The target is a bacterial DUF4878 domain-containing protein. Its site combines a helical stretch, nearby strands and loops, and the end of the chain shown.

Target sequence: MNLARRIRLVTACATLLVLGLSTTATAKPVTPEAGTVYETLYNGLKAVADGKFDVFVDKFCSKDKLCPTDQAIKSLKKYNLPAAQRQAPKCLKGANLEVTKVDGDPASDDNVKIFIQCDERGMPRPYQLVKEGGKWMFKNIY

The binder is a nanobody, which starts as: QVQLQESGGGLVQPGGSLRLSCAASGTDFPPFRMGWYRQAPGKERELVASIYWYGYAEYAESVEGRFTISRDNVKNTLYLQMNSLKPEDTAMYYCRDDTDDSWGQGTQVTVSS

The two are predicted to dock like this:
């Protein structure tokens, strides 16, 4: 990565304003359009928020990465999804997702990380999605 | 990306104990699932224990009852308490962020007289 922003010399205090800041992404509303990774993300979070754990497992859970075995599914439903159910509504205020960053390119990659601002004062949550059989599926669920 | 650094390995006698640590950096949010893996010379890397962000843990049969995985989500640090160590526990131990597929460089554990 570039370290050049820390190397600017000079007597110029103006460059300090540019160099003193990290690149802080502001959340942008993203509409969960049909066929996009954002549709999966929104609807998967909604299913968990609504307590529809079987729907999440059937339609949104990666068969390879999050739901690979009956034991993994049983553990997810017993322990993880109830915890996530308390958290997911925070990400669903309004009709949109508040996206701060995307690692990867959903148009060309099959594995992306999407950072969602769920708590106004909290850190963005990094949801990972993978394309399986042409559909986006969750690799994690907070 | 997440960077992982293990520590706490060393030489220990059979029946002894060690505590491994793994510091995670390059992430602001607690990793979803983390694990300890080990690889003995000439063998495949195998899962030892894993733990989710909410504290649920799973263990390989060979270490259950002897090893305890834990994590501190404030420090983003993963731990492995290893008790009643046996020579067959000798291996390089690796920390992994299971979701991000990130690996540490490993720490050697040697159980020998």
């Amino acid at each position: 990565m570039n370290l050049a922003r820390r190397i600017r010399l000079v007597t110029a205090c103006a460059t300090l304003l540019v160099l003193g800041l990290s690149t802080t992404a502001t959340a942008k509303p993203v509409t969960p359009e049909a066929g996009t990774v954002y549709e999966t993300l929104y609807n998967g979070l909604k299913a968990v928020a609504d307590g529809k754990f079987d729907v999440f497992v059937d339609k949104f859970c990666s068969k390879d990465k999050l739901c690979p075995t009956d034991q993994a599914i049983k553990s997810l439903k017993k322990y993880n999804l109830p915890a996530a159910q308390r958290q997911a509504p925070k990400c669903l205020k309004g009709a949109n997702l508040e996206v701060t960053k995307v690692d990867g390119d959903p148009a060309s990659d099959d594995n992306v990380k999407i950072f969602i601002q769920c708590d106004e004062r909290g850190m963005p949550r990094p949801y990972q999605l993978v394309k399986e059989g042409g559909k986006w599926m969750f690799k994690n669920i907070y | 990306q997440v960077q992982l650094q293990e520590s706490g390995g060393g030489l220990v006698q059979p029946g002894g104990s060690l505590r491994l640590s793994c510091a995670a950096s390059g992430t602001d949010f607690p990793p979803f699932r983390m694990g300890w893996y080990r690889q003995a010379p000439g063998k495949e890397r195998e899962l030892v224990a894993s733990i989710y962000w909410y504290g649920y843990a799973e263990y390989a049969e060979s270490v259950e009852g002897r090893f305890t995985i834990s994590r501190d989500n404030v420090k983003n640090t993963l731990y492995l308490q290893m008790n009643s160590l046996k020579p067959e526990d000798t291996a390089m131990y690796y920390c992994r962020d299971d979701t991000d597929d990130s690996w540490g460089q490993g720490t050697q554990v040697t159980v020998s007289s």

All structures and outcomes here come from computed predictions of the interface, and none is measured. Numbering is sequential along each chain and follows no antibody scheme. Every replacement is in the binder, and each candidate is compared with the working design, the best one so far.

## Candidate 1

Q: In CDR1, D28 touches target M123, while F32 lies against target L66, N80 and N140 to Y142, with a backbone hydrogen bond to Y142. What do D28Q and F32S do?

A: Predicted binding is greatly reduced, and no reliable pose emerges. Serine may be too small for this spot, though D28Q could also be responsible.

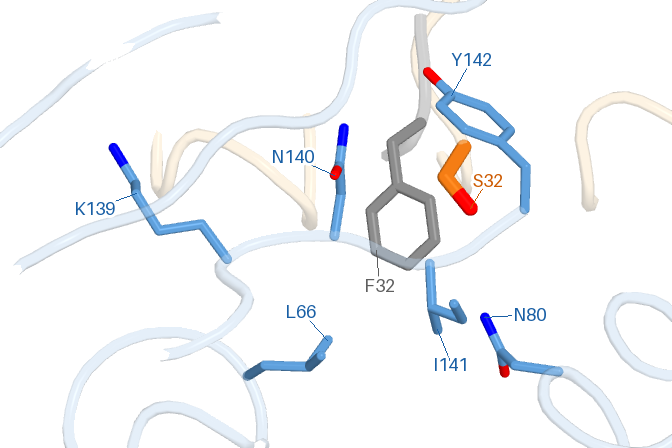
F32S near target L66, N80 and Y142, with the old side chain gray, the new one orange and target residues blue. Throughout, dashed lines are the polar contacts of just the one model drawn; some don't hold up in repeat predictions, and the text doesn't count them.

## Candidate 2

Q: In CDR2, Y52 grazes target N80, while Y54 rests on target Y79 and N80 and hydrogen-bonds to the latter's backbone. How do Y52K and Y54M fare?

A: They rank far worse, leaving the binder's placement uncertain. Flexible chains may cover the target helix less well than aromatic rings.

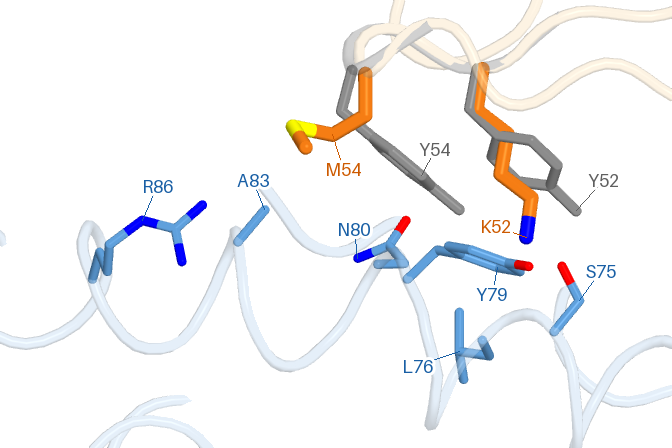
Y54M and Y52K, overlaid on the earlier pose, near target Y79 and N80.

## Candidate 3

Q: Binder F29 contacts target M123, R125, P126 and Y142; binder W53 meets target A83 and Y142; binder Y54 meets target Y79 and N80. What follows from F29P, W53Y and Y54W?

A: This candidate ranks better and becomes the working design. In a shifted pose, P29 sits on target P126 and Y142, and Y53 hydrogen-bonds to target N80. W54 hydrogen-bonds to target S75 and covers L76, Y79 and N80.

Binder Y52 gains contacts with target L66 and A72, and binder Y56 with target Q71, while CDR1 loses its backbone bonds to target Y142. Tryptophan's broad ring and NH donor plausibly suit the helix, but no replacement is tested alone.

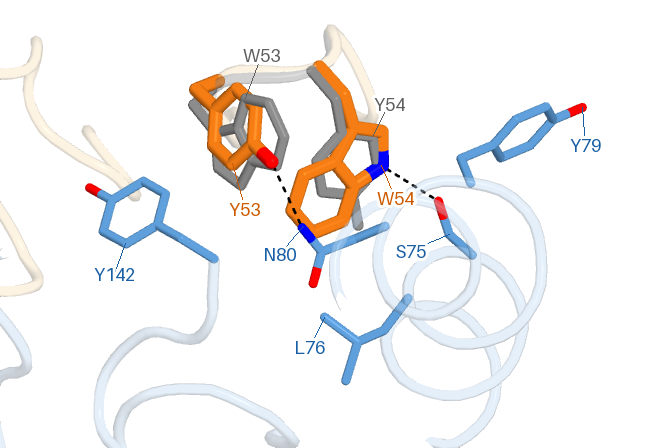
Y54W and W53Y near target S75, L76, Y79 and N80, with the old binder overlaid on the new pose.

## Candidate 4

Q: Binder R33 hydrogen-bonds to the backbone of target D64, and D101 in CDR3 forms salt bridges with target K65 and K139. What about R33Y and D101E?

A: The result is a far poorer predicted binder with no dependable pose. Tyrosine may miss arginine's backbone bond, or the longer glutamate may misplace its charge.

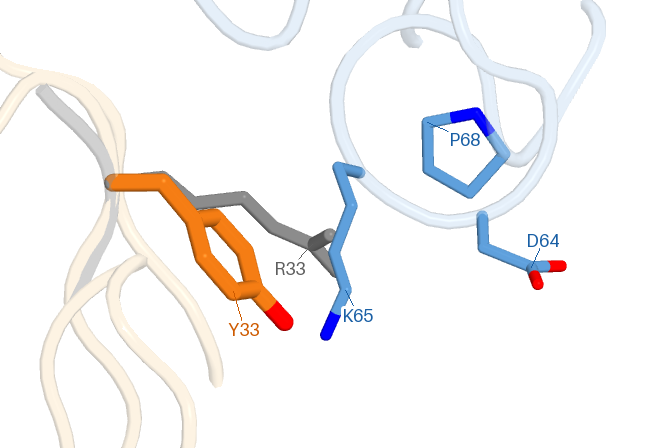
R33Y, overlaid on the earlier pose, near target D64, K65 and P68.

## Candidate 5

Q: Binder Y52 hydrogen-bonds to the backbone of target L66 and touches A72, while binder D100 only brushes target K113 and Q128. How do Y52H and D100L compare?

A: They are far inferior by the score, and the pose is unresolved. Histidine may lack tyrosine's reach, and leucine removes a negative charge near target lysines.

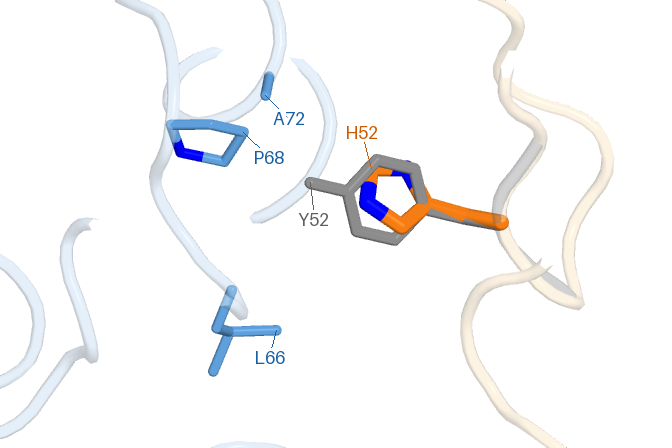
Y52H, overlaid on the earlier pose, near target L66, P68 and A72.

## Candidate 6

Q: Binder F32 lies against target L66, N140 and Y142, and binder D98 hardly reaches target K65. What do F32I and D98M bring?

A: Predicted binding is improved, and both are carried forward. I32 keeps the same neighbours, and M98 makes a backbone hydrogen bond to target K65. Binder D28 and P30 gain backbone bonds to target K113 and Y142 respectively, while binder Y52, Y53 and E58 lose hydrogen bonds. A smaller residue at 32 may let CDR1 settle, though D98M could equally contribute.

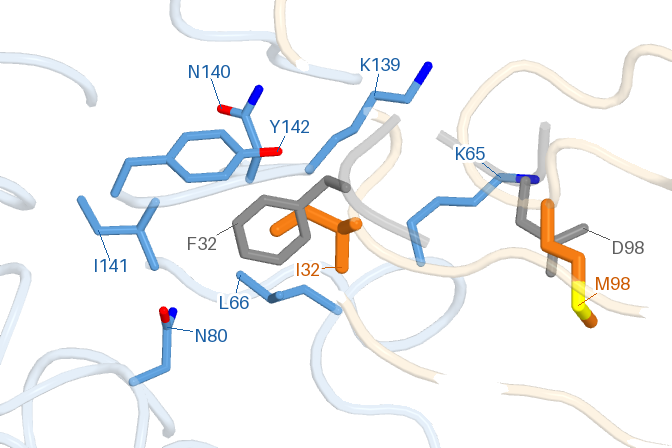
F32I and D98M near target K65, L66, N140 and Y142.

## Candidate 7

Q: Binder P29 nestles against target P126, Q128 and Y142, and binder I32 against target L66, N140 and Y142. What happens with P29D and I32F?

A: The pair is predicted to weaken binding greatly and yields no trustworthy pose. Since earlier working designs accommodate F32, suspicion falls more on placing a charge against the target's proline and tyrosine rings.

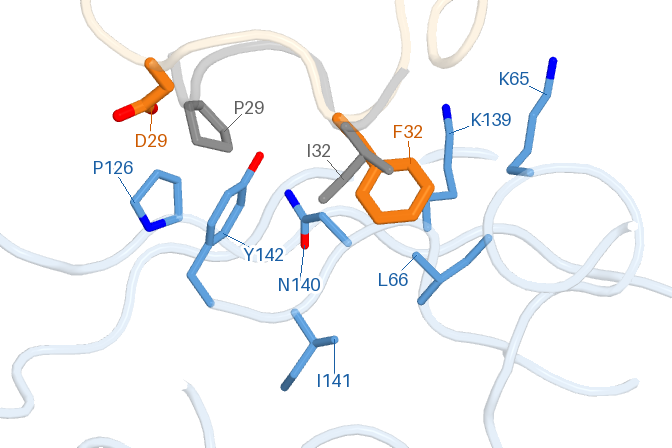
I32F and P29D, overlaid on the earlier pose, near target L66, P126 and Y142.

## Candidate 8

Q: Binder Y56 lies along target Q71, A72 and S75. Binder D100 now hydrogen-bonds to target Q128 and forms a salt bridge with K139. How do Y56P and D100F rank?

A: They rank far worse, without a settled pose. Proline may distort CDR2, and phenylalanine cannot reproduce aspartate's polar bonds.

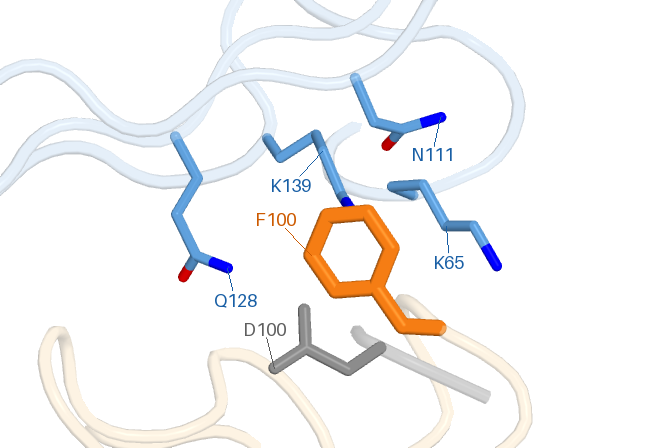
D100F, overlaid on the earlier pose, near target Q128 and K139.

## Candidate 9

Q: Binder Y52 touches target A72, and binder D101 pairs with the charge of target K65. What is the effect of Y52D and D101N?

A: Predicted binding drops sharply, and the binder cannot be placed reliably. Losing the ring, the salt bridge or both could explain it.

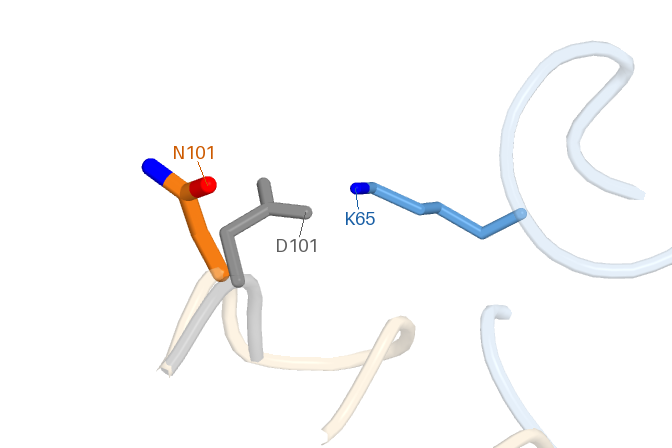
D101N, overlaid on the earlier pose, beside target K65.

## Candidate 10

Q: Binder D28 makes a backbone hydrogen bond to target K113. Binder T99 makes one to target K139 and also leans on it. What comes of D28S and T99L?

A: This is a much poorer predicted binder, with an uncertain pose. Backbone bonds could in principle survive both replacements, so the contacts do not readily explain the loss.

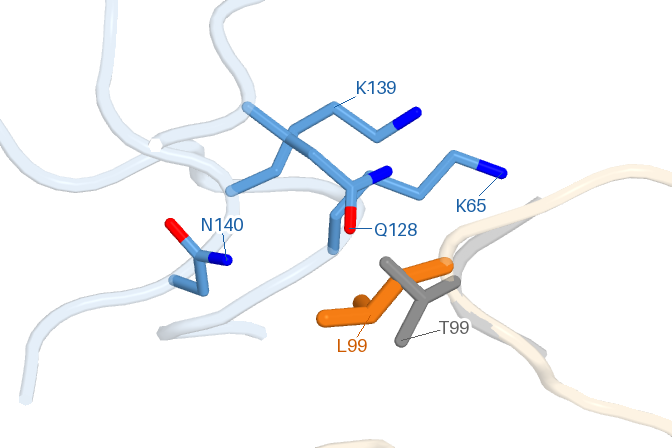
T99L near target K65, Q128, K139 and N140.

## Candidate 11

Q: Binder P29 meets target P126, Q128 and Y142. Binder W54 spans target S75, L76, Y79 and N80, hydrogen-bonding to S75. What if P29F and W54Y restore the starting residues?

A: The candidate ranks far worse and lacks a convincing pose. The shifted binding arrangement may depend on proline, tryptophan or both.

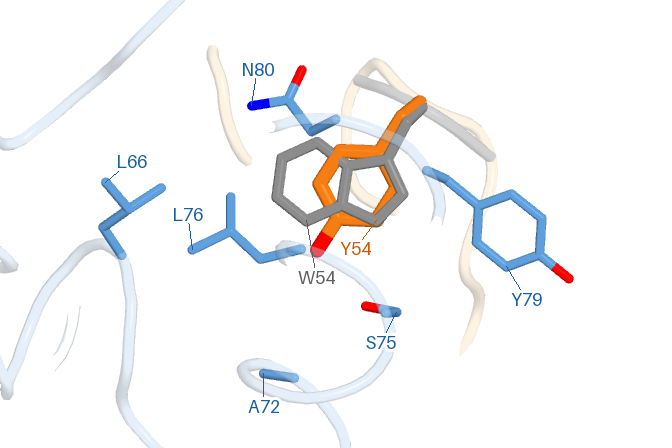
W54Y, overlaid on the earlier pose, near target S75, L76, Y79 and N80.

## Candidate 12

Q: Binder I32 contacts target L66, N140 and Y142, while binder D100 bonds to target Q128 and K139. How do I32V and D100A fare?

A: They are far inferior by the score, and no clear pose forms. Valine is only a small trim, so losing aspartate's charge seems the likelier cause.

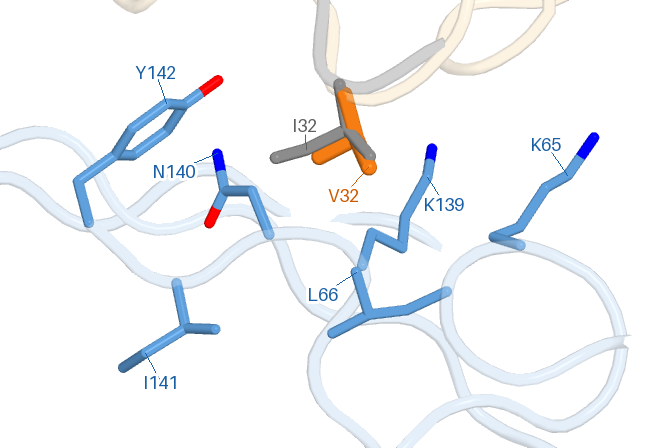
I32V, overlaid on the earlier pose, near target L66, N140 and Y142.

## Candidate 13

Q: Binder D28 and T99 make backbone bonds to target K113 and K139 respectively, and binder P29 touches target P126, Q128 and Y142. What do D28G, P29I and T99M do?

A: Predicted binding is reduced. G28 has no lasting contact, I29 touches target R125 in place of Q128, and M99 keeps target K139 while adding K65. Binder D100 loses its bond to target Q128, and binder Y53 leaves target Y142. Adding glycine and removing proline may loosen CDR1.

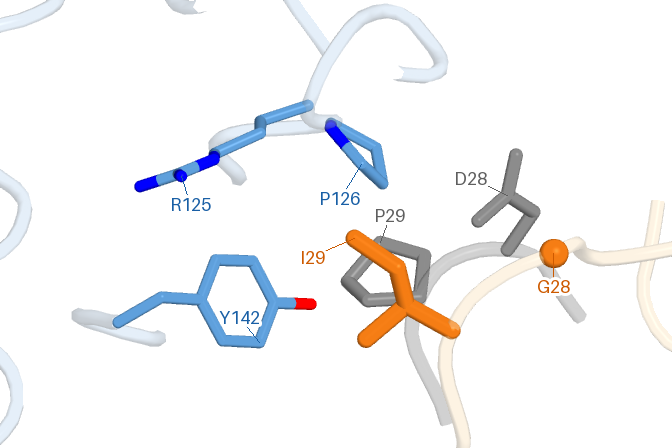
P29I and D28G near target R125, P126 and Y142, with the old binder overlaid on the new pose.

## Candidate 14

Q: Binder P29 rests on target P126, Q128 and Y142, and binder D101 forms a salt bridge with target K65. Where do P29E and D101E rank?

A: They rank far worse, with no credible pose. An acid may fit poorly against those rings, or the extra length at 101 may disturb the charge pairing.

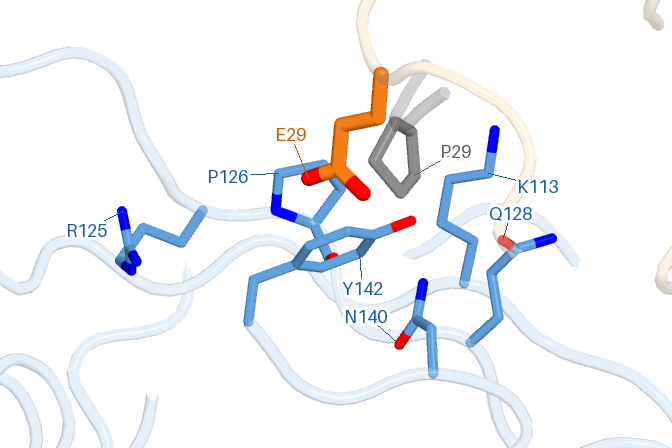
P29E, overlaid on the earlier pose, near target P126, Q128 and Y142.

## Candidate 15

Q: Binder P30 has a backbone bond to target Y142, binder W54 covers the target helix, and binder D100 bonds to target Q128 and K139. What follows from P30H, W54Q and D100N?

A: Together they are predicted to weaken binding severely, leaving the pose undetermined. Loop rigidity, a broad ring and a charge are all given up, and any of them could matter.

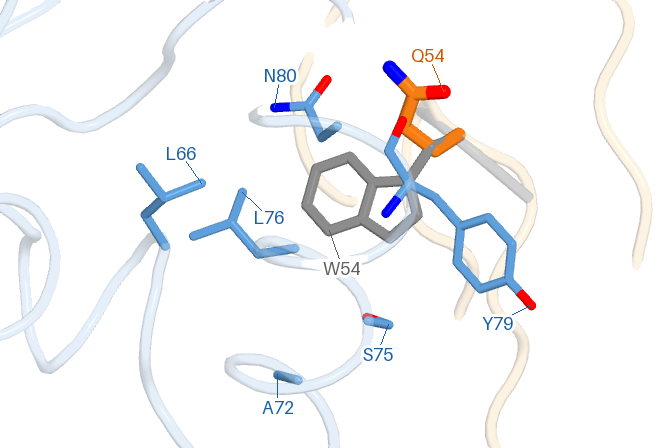
W54Q, overlaid on the earlier pose, near target S75, L76, Y79 and N80.

## Candidate 16

Q: Binder I32 sits against target L66, N140 and Y142, and binder Y56 against target Q71, A72 and S75. How do I32T and Y56F compare?

A: They give a better predicted binder, and both are kept. T32 trades packing for a hydrogen bond to the backbone of target K139. F56 retains tyrosine's contacts, suggesting the hydroxyl is dispensable. Binder P30 loses its bond to target Y142, and binder Y53 and W54 lose packing against target Y142 and Y79 respectively. Threonine's new bond may outweigh these losses, but its effect is not isolated.

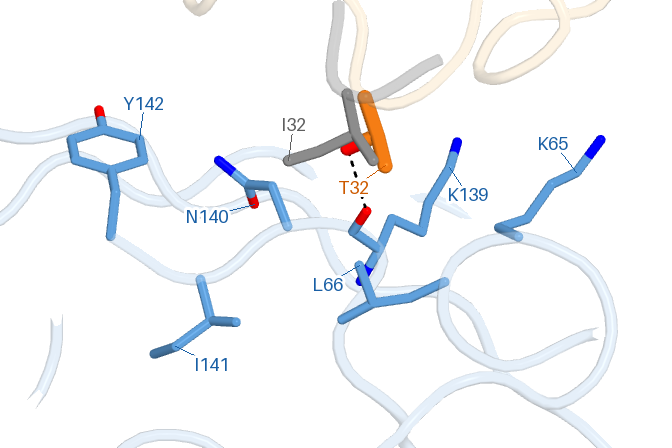
I32T near target L66, K139, N140 and Y142.

## The resulting design

Candidate 16 is the best overall and ranks far better than the start. It carries F29P, F32T, W53Y, Y54W, Y56F and D98M.

Final sequence: QVQLQESGGGLVQPGGSLRLSCAASGTDPPPTRMGWYRQAPGKERELVASIYYWGFAEYAESVEGRFTISRDNVKNTLYLQMNSLKPEDTAMYYCRDMTDDSWGQGTQVTVSS

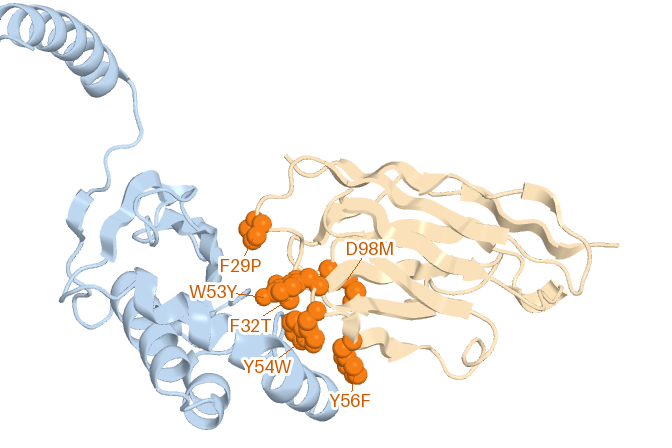
The whole final complex, with the target pale blue, the binder pale orange and side chains that differ from the start as orange spheres.

## What the predictions favor

Because replacements come in groups, these preferences are inferences. In CDR2, the predictions favor aromatics along the target helix: Y52 on target P68 and A72, Y53 bonding to target N80 and I141, W54 on target L66, S75, L76 and N80, and F56 on target Q71, A72 and S75.

In CDR1, they favor rigid P29 against target P126, Q128 and Y142, and compact, polar T32 bonding to the backbone of target K139. Binder D28, M98 and T99 add backbone bonds to target lysines. In CDR3, short acids are preferred, with D100 facing target Q128 and K139, and D101 facing target K65.

The predictions argue against acids at binder position 29, non-aromatic residues at 52, 54 or 56, neutralizing either of those CDR3 aspartates, and lengthening D101 to glutamate.